# Shaping a nanobody against a phage tail protein

A lysine stood out on one strand of the target, a phage tail protein from Eubacteriales. The starting nanobody met it with a salt bridge, backbone hydrogen bonds and a tryptophan ring.

Target sequence: MYGRQNTEIVPGYLSYARGVGGHSPGWHRIAKIKGKFTEYSCVISVKRIWNRSAPEYQKIQFLSAYSARKFISLEAISASHIWTKIRETYDETEDCSYMEIYQNASSENWWLIIIENAIGAYEGSDWKAIPPELTQETLSGVTVLASLDLPANNPD

Starting nanobody: QVQLQESGGGLVQAGGSLRLSCAASAAKLSTYNVGWYRQAPGKERAAAAAAFANGGTLAADSVKGRFTISRDNAKNTVYLQMNSLKPEDTAVYYCAADDVTEPWGLYWGQGTQVTVSS

Structure prediction before any mutation:
């Protein structure tokens, strides 16, 4: 049995966070990385943890190389379609990029955010999951770099 | 497939200005991220500035405050305004476009030479 003997966890490869989404509809920051024109792709999953409600789950590939940046929906299971959009923003004041997801209704449920970085080639450069933080549609000094309308069900 | 043609390069003295154009055909740029990249002799190609399909723009730190990228969707063209040019800005400048609605792939122009003399 050869494969498992040499497996190591690379720091920053897997990141996760939990938190309560905002009580009102809006954009929530759920991931963070230092800098702009980032080249660090990842898969991000967002789940509601409330076990008495129908599931809300989005799994999304993010691909990036300088100006080329895009989200690709991989899996979606949603009873109410509470998460309708995802975007990447750059905040010039902090010199950080964020992934942000739009919640379209009030919720009292906990979110689990999981990030698998596709390649963590440089220390401190990987995407980090953060507890959801409400933010605004537009902010001075913040640029939207990519966006995707999220489906309610798995894409074709 | 989108086709890109750069223009506006040339010889300019240090401190001068140039405006590069990236004109697109065979597709509308409205759903594309468009980047300007540059490659100096003996160097790797590097991003200088980007205009995103949603309207935002960014510039690399080395050119921030001097280069401004803009988009004119009616003319299907992206511009790079280059001010306060320095000899180290000498390079071949390429535009590249990525359709945000499609699978990964950059489409490149043929490039335009910018030479900044002392």
């Amino acid at each position: 049995m050869y494969g498992r003997q040499n497996t190591e966890i690379v720091p920053g490869y897997l990141s996760y966070a939990r938190g309560v989404g905002g009580h009102s509809p809006g954009w929530h920051r759920i991931a963070k990385i230092k800098g702009k024109f980032t080249e660090y792709s990842c898969v991000i999953s967002v789940k509601r943890i409330w076990n008495r409600s129908a599931p809300e789950y989005q799994k999304i590939q993010f691909l990036s190389a300088y100006s080329a940046r895009k989200f690709i929906s991989l899996e979606a299971i949603s009873a109410s379609h509470i998460w309708t959009k995802i975007r990447e923003t750059y905040d010039e004041t902090e010199d950080c990029s964020y992934m942000e997801i739009y919640q379209n209704a009030s919720s009292e449920n906990w979110w689990l955010i999981i990030i698998e970085n596709a390649i963590g080639a440089y220390e401190g450069s990987d995407w980090k999951a953060i507890p959801p933080e409400l933010t605004q549609e537009t902010l001075s000094g913040v640029t939207v770099l990519a966006s995707l309308d999220l489906p309610a069900n798995n894409p074709d | 497939q989108v086709q890109l043609q750069e223009s506006g390069g040339g010889l300019v003295q240090a401190g001068g200005s140039l405006r590069l154009s990236c004109a697109a055909s065979a597709a509308k740029l409205s759903t594309y991220n468009v980047g300007w990249y540059r490659q100096a002799p003996g160097k790797e190609r590097a991003a200088a500035a980007a205009a995103f399909a949603n309207g935002g723009t960014l510039a690399a730190d080395s050119v921030k405050g001097r280069f401004t990228i803009s988009r004119d969707n009616a003319k299907n063209t992206v511009y790079l305004q280059m001010n306060s040019l320095k000899p180290e800005d000498t390079a071949v400048y390429y535009c590249a476009a990525d359709d945000v609605t499609e699978p990964w792939g950059l489409y490149w122009g043929q490039g335009t030479q910018v030479t900044v003399s002392s």

That lysine, target K70, faced the binder's CDR3 loop. CDR2 reached target K36, F37, V144 and L145, while the framework covered target Y66 and S67. Numbering is sequential along each chain, not by an antibody scheme. None of these binders was made or assayed; all structures and outcomes were computed. Each design was built on the running best, initially the starting nanobody.

## 1. A59→V + D99→W

Both binder residues made hydrogen bonds through their backbones, A59 in CDR2 to target K36 and D99 in CDR3 to target K70. The pair brought a large predicted loss and was dropped. No reliable binding pose emerged. Even a backbone contact may depend on its side chain, since added bulk can displace the main chain.

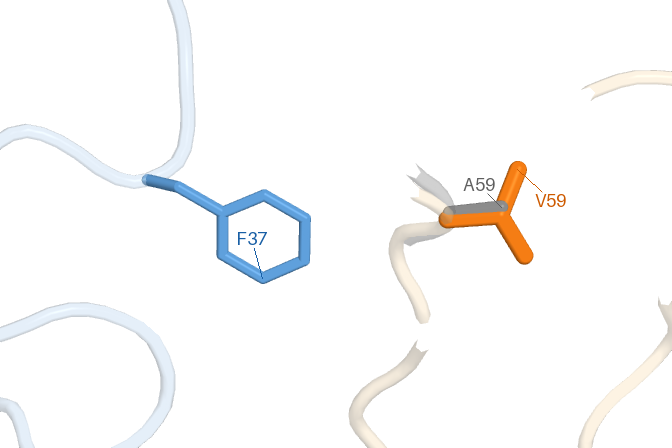
A59→V overlaid on the earlier pose near target F37, with the old side chain gray, the new one orange and the target blue. Only one of the repeated predictions is pictured each time, with dashes for its possible hydrogen bonds; the text follows the consensus of the predictions, so the two can differ.

## 2. N54→S + G56→E

In CDR2, N54 rested against target V144 and hydrogen-bonded to its backbone, while G56 grazed target T143. This design was predicted to bind far worse and could not be placed with confidence. Serine may have been too short for the hydrogen bond, or glutamate too large for glycine's space.

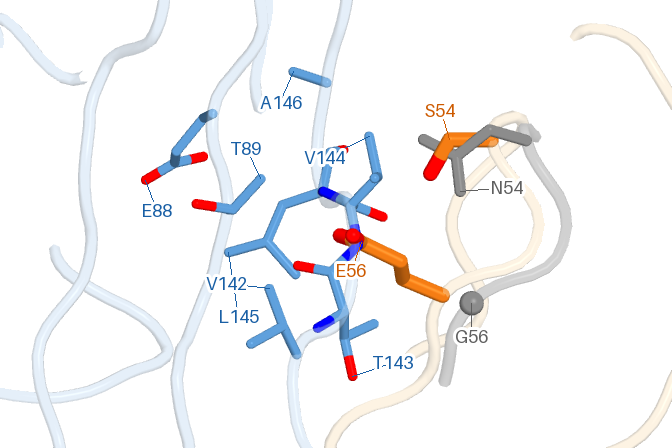
N54→S + G56→E overlaid on the earlier pose, with target T143, V144 and L145.

## 3. F52→S + D98→P

F52 in CDR2 lay against target L145, and D98 in CDR3 touched target A68 and formed the salt bridge with K70. Replacing both was expected to hurt badly, and the modelled complex became uncertain. Losing either a hydrophobic ring or a charge pair could explain this, as could proline's constraint on the backbone.

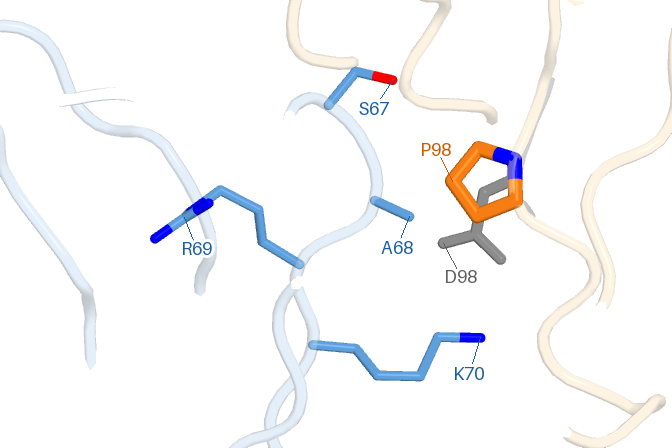
D98→P overlaid on the earlier pose, beside target S67, A68, R69 and K70.

## 4. N54→L + G56→A

Leucine replaced the CDR2 amide that bonded to target V144, and alanine added a methyl group near target T143. A large predicted loss followed, with no dependable pose to inspect. Leucine may have fitted poorly, or the loop may have needed a backbone shape that only glycine adopts easily.

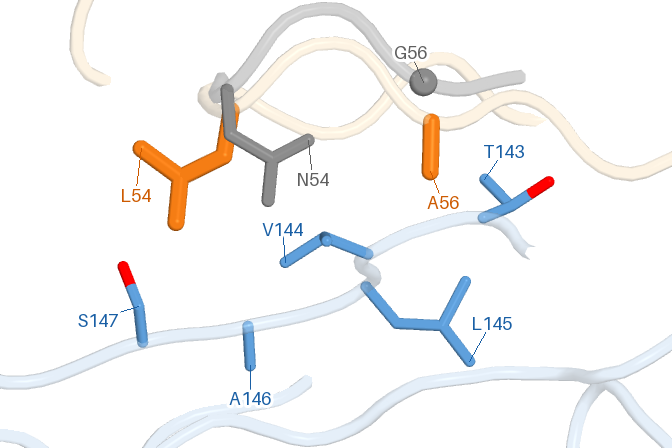
N54→L + G56→A overlaid on the earlier pose, along target T143 to S147.

## 5. F52→Y + L58→R

Both CDR2 residues touched target L145, and L58 also reached target K36, F37 and Y90. The combination was predicted to be very harmful, and its position on the target was unresolved. Arginine would bring positive charge into a largely hydrophobic patch beside a lysine, a plausible cause, although tyrosine's hydroxyl could also have interfered.

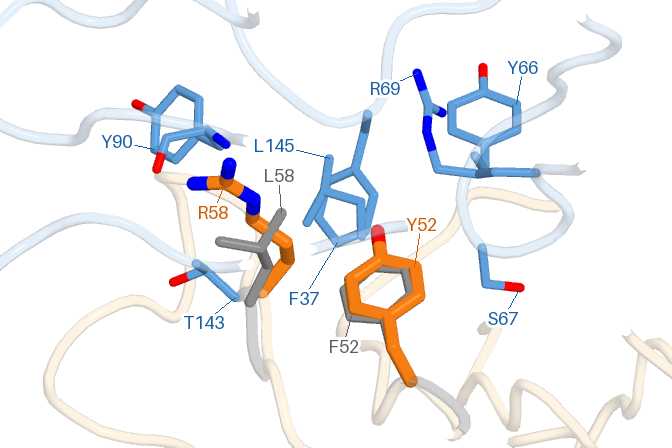
F52→Y + L58→R overlaid on the earlier pose, with target F37, Y90 and L145.

## 6. T101→D

T101 in CDR3 had no lasting contact with the target. Aspartate there was predicted to bind worse, so the starting nanobody remained the running best. The new residue made no steady contact either, but the pose shifted and binder W104 lost its packing against target S64, A65 and A68. The mutation probably acted indirectly, by changing how the loop sat.

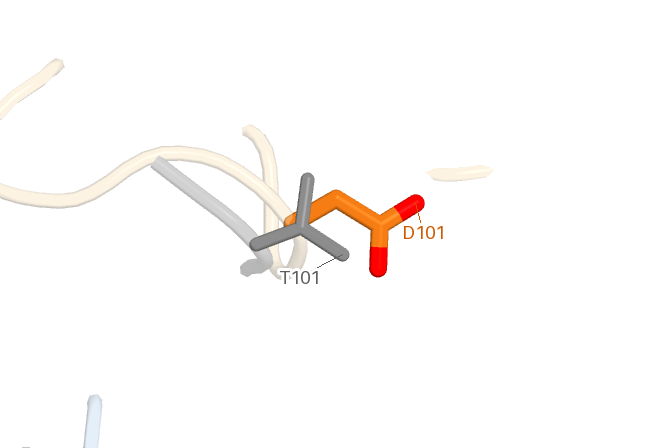
T101→D, with no target residue near enough to be drawn.

## 7. G35→Q + W104→I

G35 in CDR1 only brushed target S67, whereas W104 in CDR3 spread across target L63, S64, A65, A68 and K70. The predicted loss was large, and no trustworthy complex was obtained. Isoleucine may have covered too little of that surface, or glutamine may have crowded target S67.

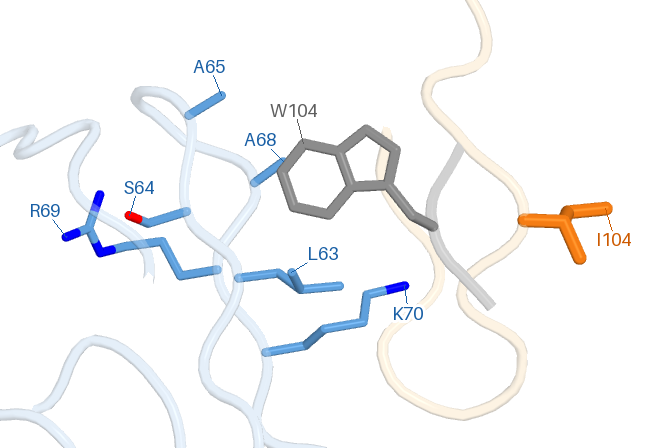
W104→I overlaid on the earlier pose, with target L63, A65, A68 and K70.

## 8. N54→W

This single mutation put a bulky ring where CDR2 had hydrogen-bonded to the backbone of target V144. It was expected to hurt severely and left the binder without a credible pose. Here the effect belonged to position 54 alone, and tryptophan was probably too large for the space beside the strand.

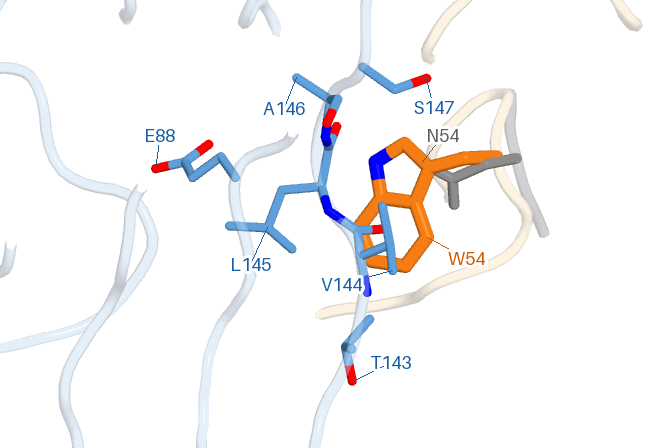
N54→W overlaid on the earlier pose, near target V144, L145 and A146.

## 9. N33→M + N54→I

Both asparagines hydrogen-bonded to the target's backbone, N33 in CDR1 at S67 and N54 in CDR2 at V144. With hydrophobic replacements, the nanobody was predicted to bind far worse, and the running best stayed unchanged. No convincing pose was found. Neither new side chain could supply the old bond, but their separate effects remained unknown.

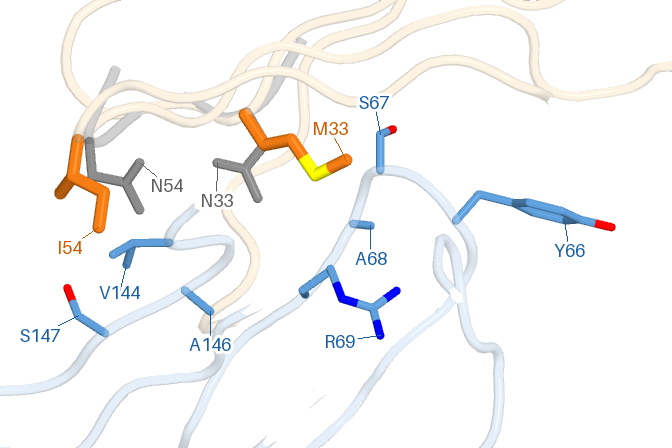
N33→M + N54→I overlaid on the earlier pose, with target S67, R69, V144 and A146.

## 10. E102→K + P103→I

These CDR3 neighbours both held target K70 through their own backbones. Changing them gave a predicted gain, and the design became the running best. Both hydrogen bonds survived, and I103 added packing against target I72, while binder W104 lost touch with target S64. The new hydrophobic contact was a likely contributor, though the charge reversal or release from proline's rigidity may also have mattered.

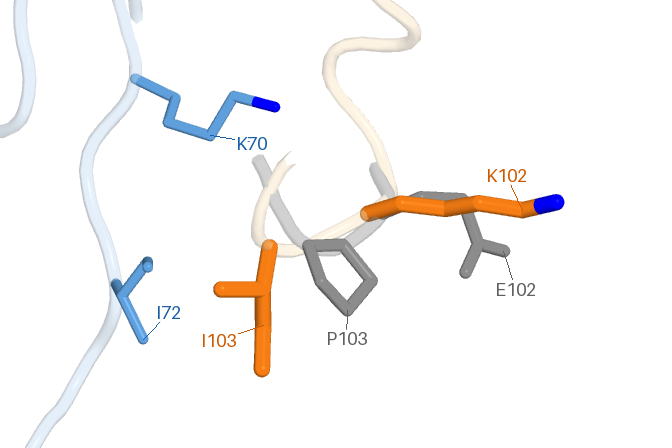
E102→K + P103→I beside target K70 and I72.

## 11. L58→I + L106→Y

In the running best, L58 in CDR2 sat against target K36, F37 and Y90, and L106 in CDR3 scarcely reached target A68. The two mutations together were predicted to be helpful and were carried forward. I58 kept target K36 and F37 and exchanged Y90 for T143 and L145. Binder Y106 settled onto target A68, and binder F52 gained contact with target R69. A better hydrophobic fit at either mutated position could account for the result.

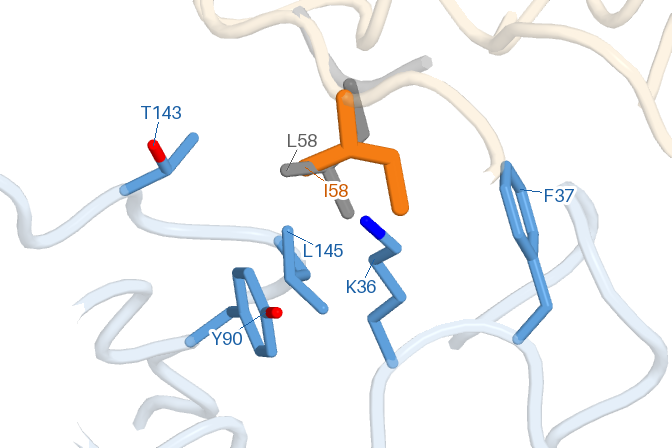
L58→I among target K36, F37, Y90, T143 and L145.

## 12. K28→D

K28 in CDR1 made no persistent contact with the target. Reversing its charge was predicted to be harmless but offered no advantage, and the mutation was not kept. Aspartate also stayed clear of the target, which probably explained why the charge mattered so little.

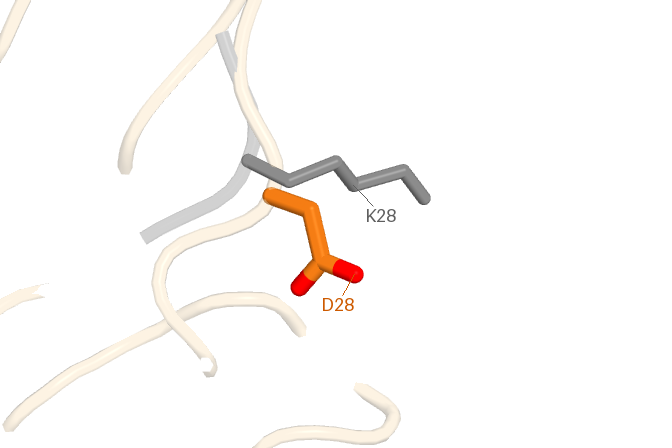
K28→D, with no target residue within drawing range.

## 13. I103→Y

By this point, I103 in CDR3 touched only target I72. Tyrosine left predicted binding about the same, so isoleucine stayed. Y103 also leaned on I72 and showed the backbone hydrogen bond to target K70 again. The position seemed to accept either a branched or an aromatic surface, and an extra modelled contact did not guarantee a gain.

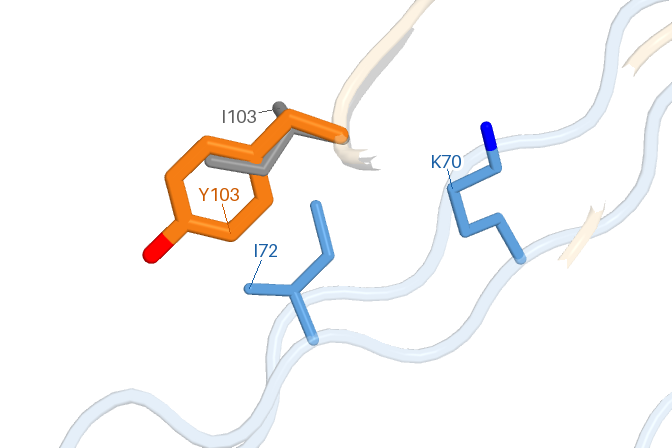
I103→Y next to target K70 and I72.

## 14. F52→E + Y106→W

F52 in CDR2 now lay across target S67, R69 and L145, and Y106 in CDR3 covered target A68. A large predicted loss ruled this pair out, and no pose could be assigned reliably. Glutamate might have paired with R69, but it could hardly replace a ring against L145. The larger tryptophan may also have been difficult to accommodate.

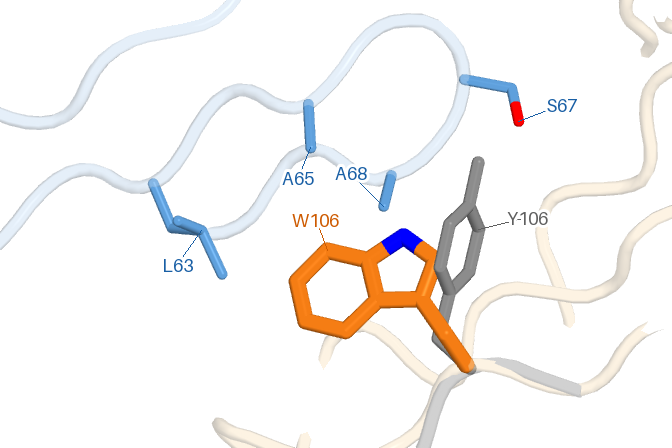
Y106→W overlaid on the earlier pose, with target L63, A65, S67 and A68.

## 15. N54→V

N54 in CDR2 still made its hydrogen bond to the backbone of target V144. The valine design was predicted to bind better and became the running best. V54 gave up that bond and nestled against target V144, L145 and A146. Elsewhere, binder N33 moved its hydrogen bond from the backbone of target S67 to that of R69, binder D98 also bonded to R69's backbone, and binder I58 lost target L145.

A compact hydrophobic side chain apparently suited this nonpolar stretch, where tryptophan had probably been too big. Serine, leucine and isoleucine had each come with a second mutation and in the starting background, so their predicted losses could not be assigned to position 54.

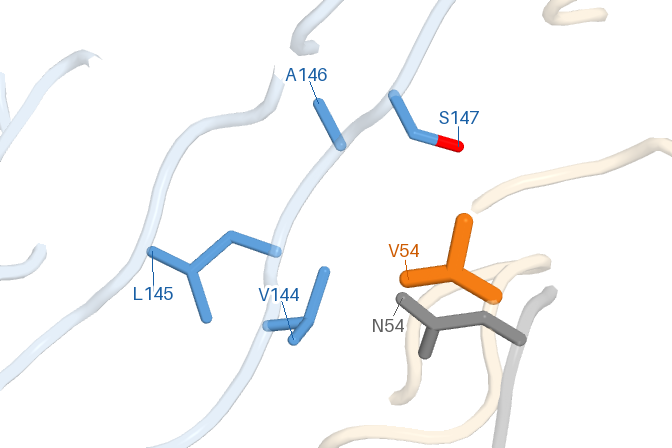
N54→V against target V144, L145, A146 and S147.

## What this target wants from a binder

The best design carried N54→V + L58→I + E102→K + P103→I + L106→Y. It was predicted to bind far better than the start, with a confidently modelled interface.

Final nanobody: QVQLQESGGGLVQAGGSLRLSCAASAAKLSTYNVGWYRQAPGKERAAAAAAFAVGGTIAADSVKGRFTISRDNAKNTVYLQMNSLKPEDTAVYYCAADDVTKIWGYYWGQGTQVTVSS

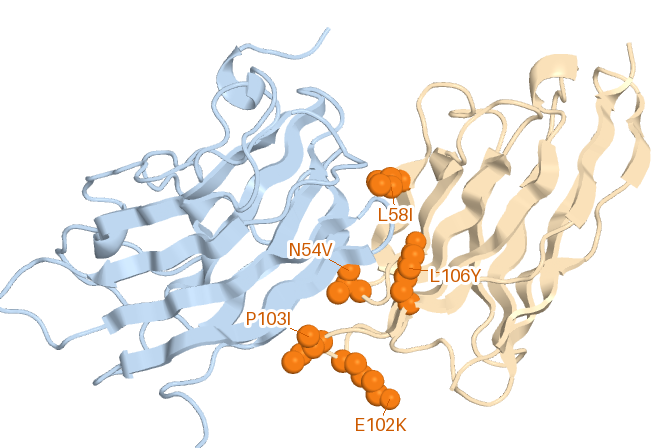
The final complex, with the target pale blue, the binder pale orange and the side chains that differ from the start as orange spheres.

The predictions favored a polar core around target S67 to K70. Binder D98 supplied the negative charge for target K70, which the backbones of binder D99 and K102 also held. Binder N33 and Y37 hydrogen-bonded to target R69 and S67, respectively. Farther out, framework D61 and K64 formed salt bridges with target K36 and E92.

Around that core, they favored well-sized hydrophobic side chains on the binder: valine at 54 for target V144 to A146, phenylalanine at 52 for R69 and L145, isoleucine at 58 for K36 and F37, isoleucine or tyrosine at 103 for I72, and tyrosine at 106 for A68. Binder W104 was retained but was no longer among the final contacts.

The predictions argued directly against tryptophan at binder position 54 and aspartate at 101. Less certainly, because these mutations came in pairs, they disfavored charge at 52 or 58, larger residues in place of G35 or G56, and proline in place of the acid at 98.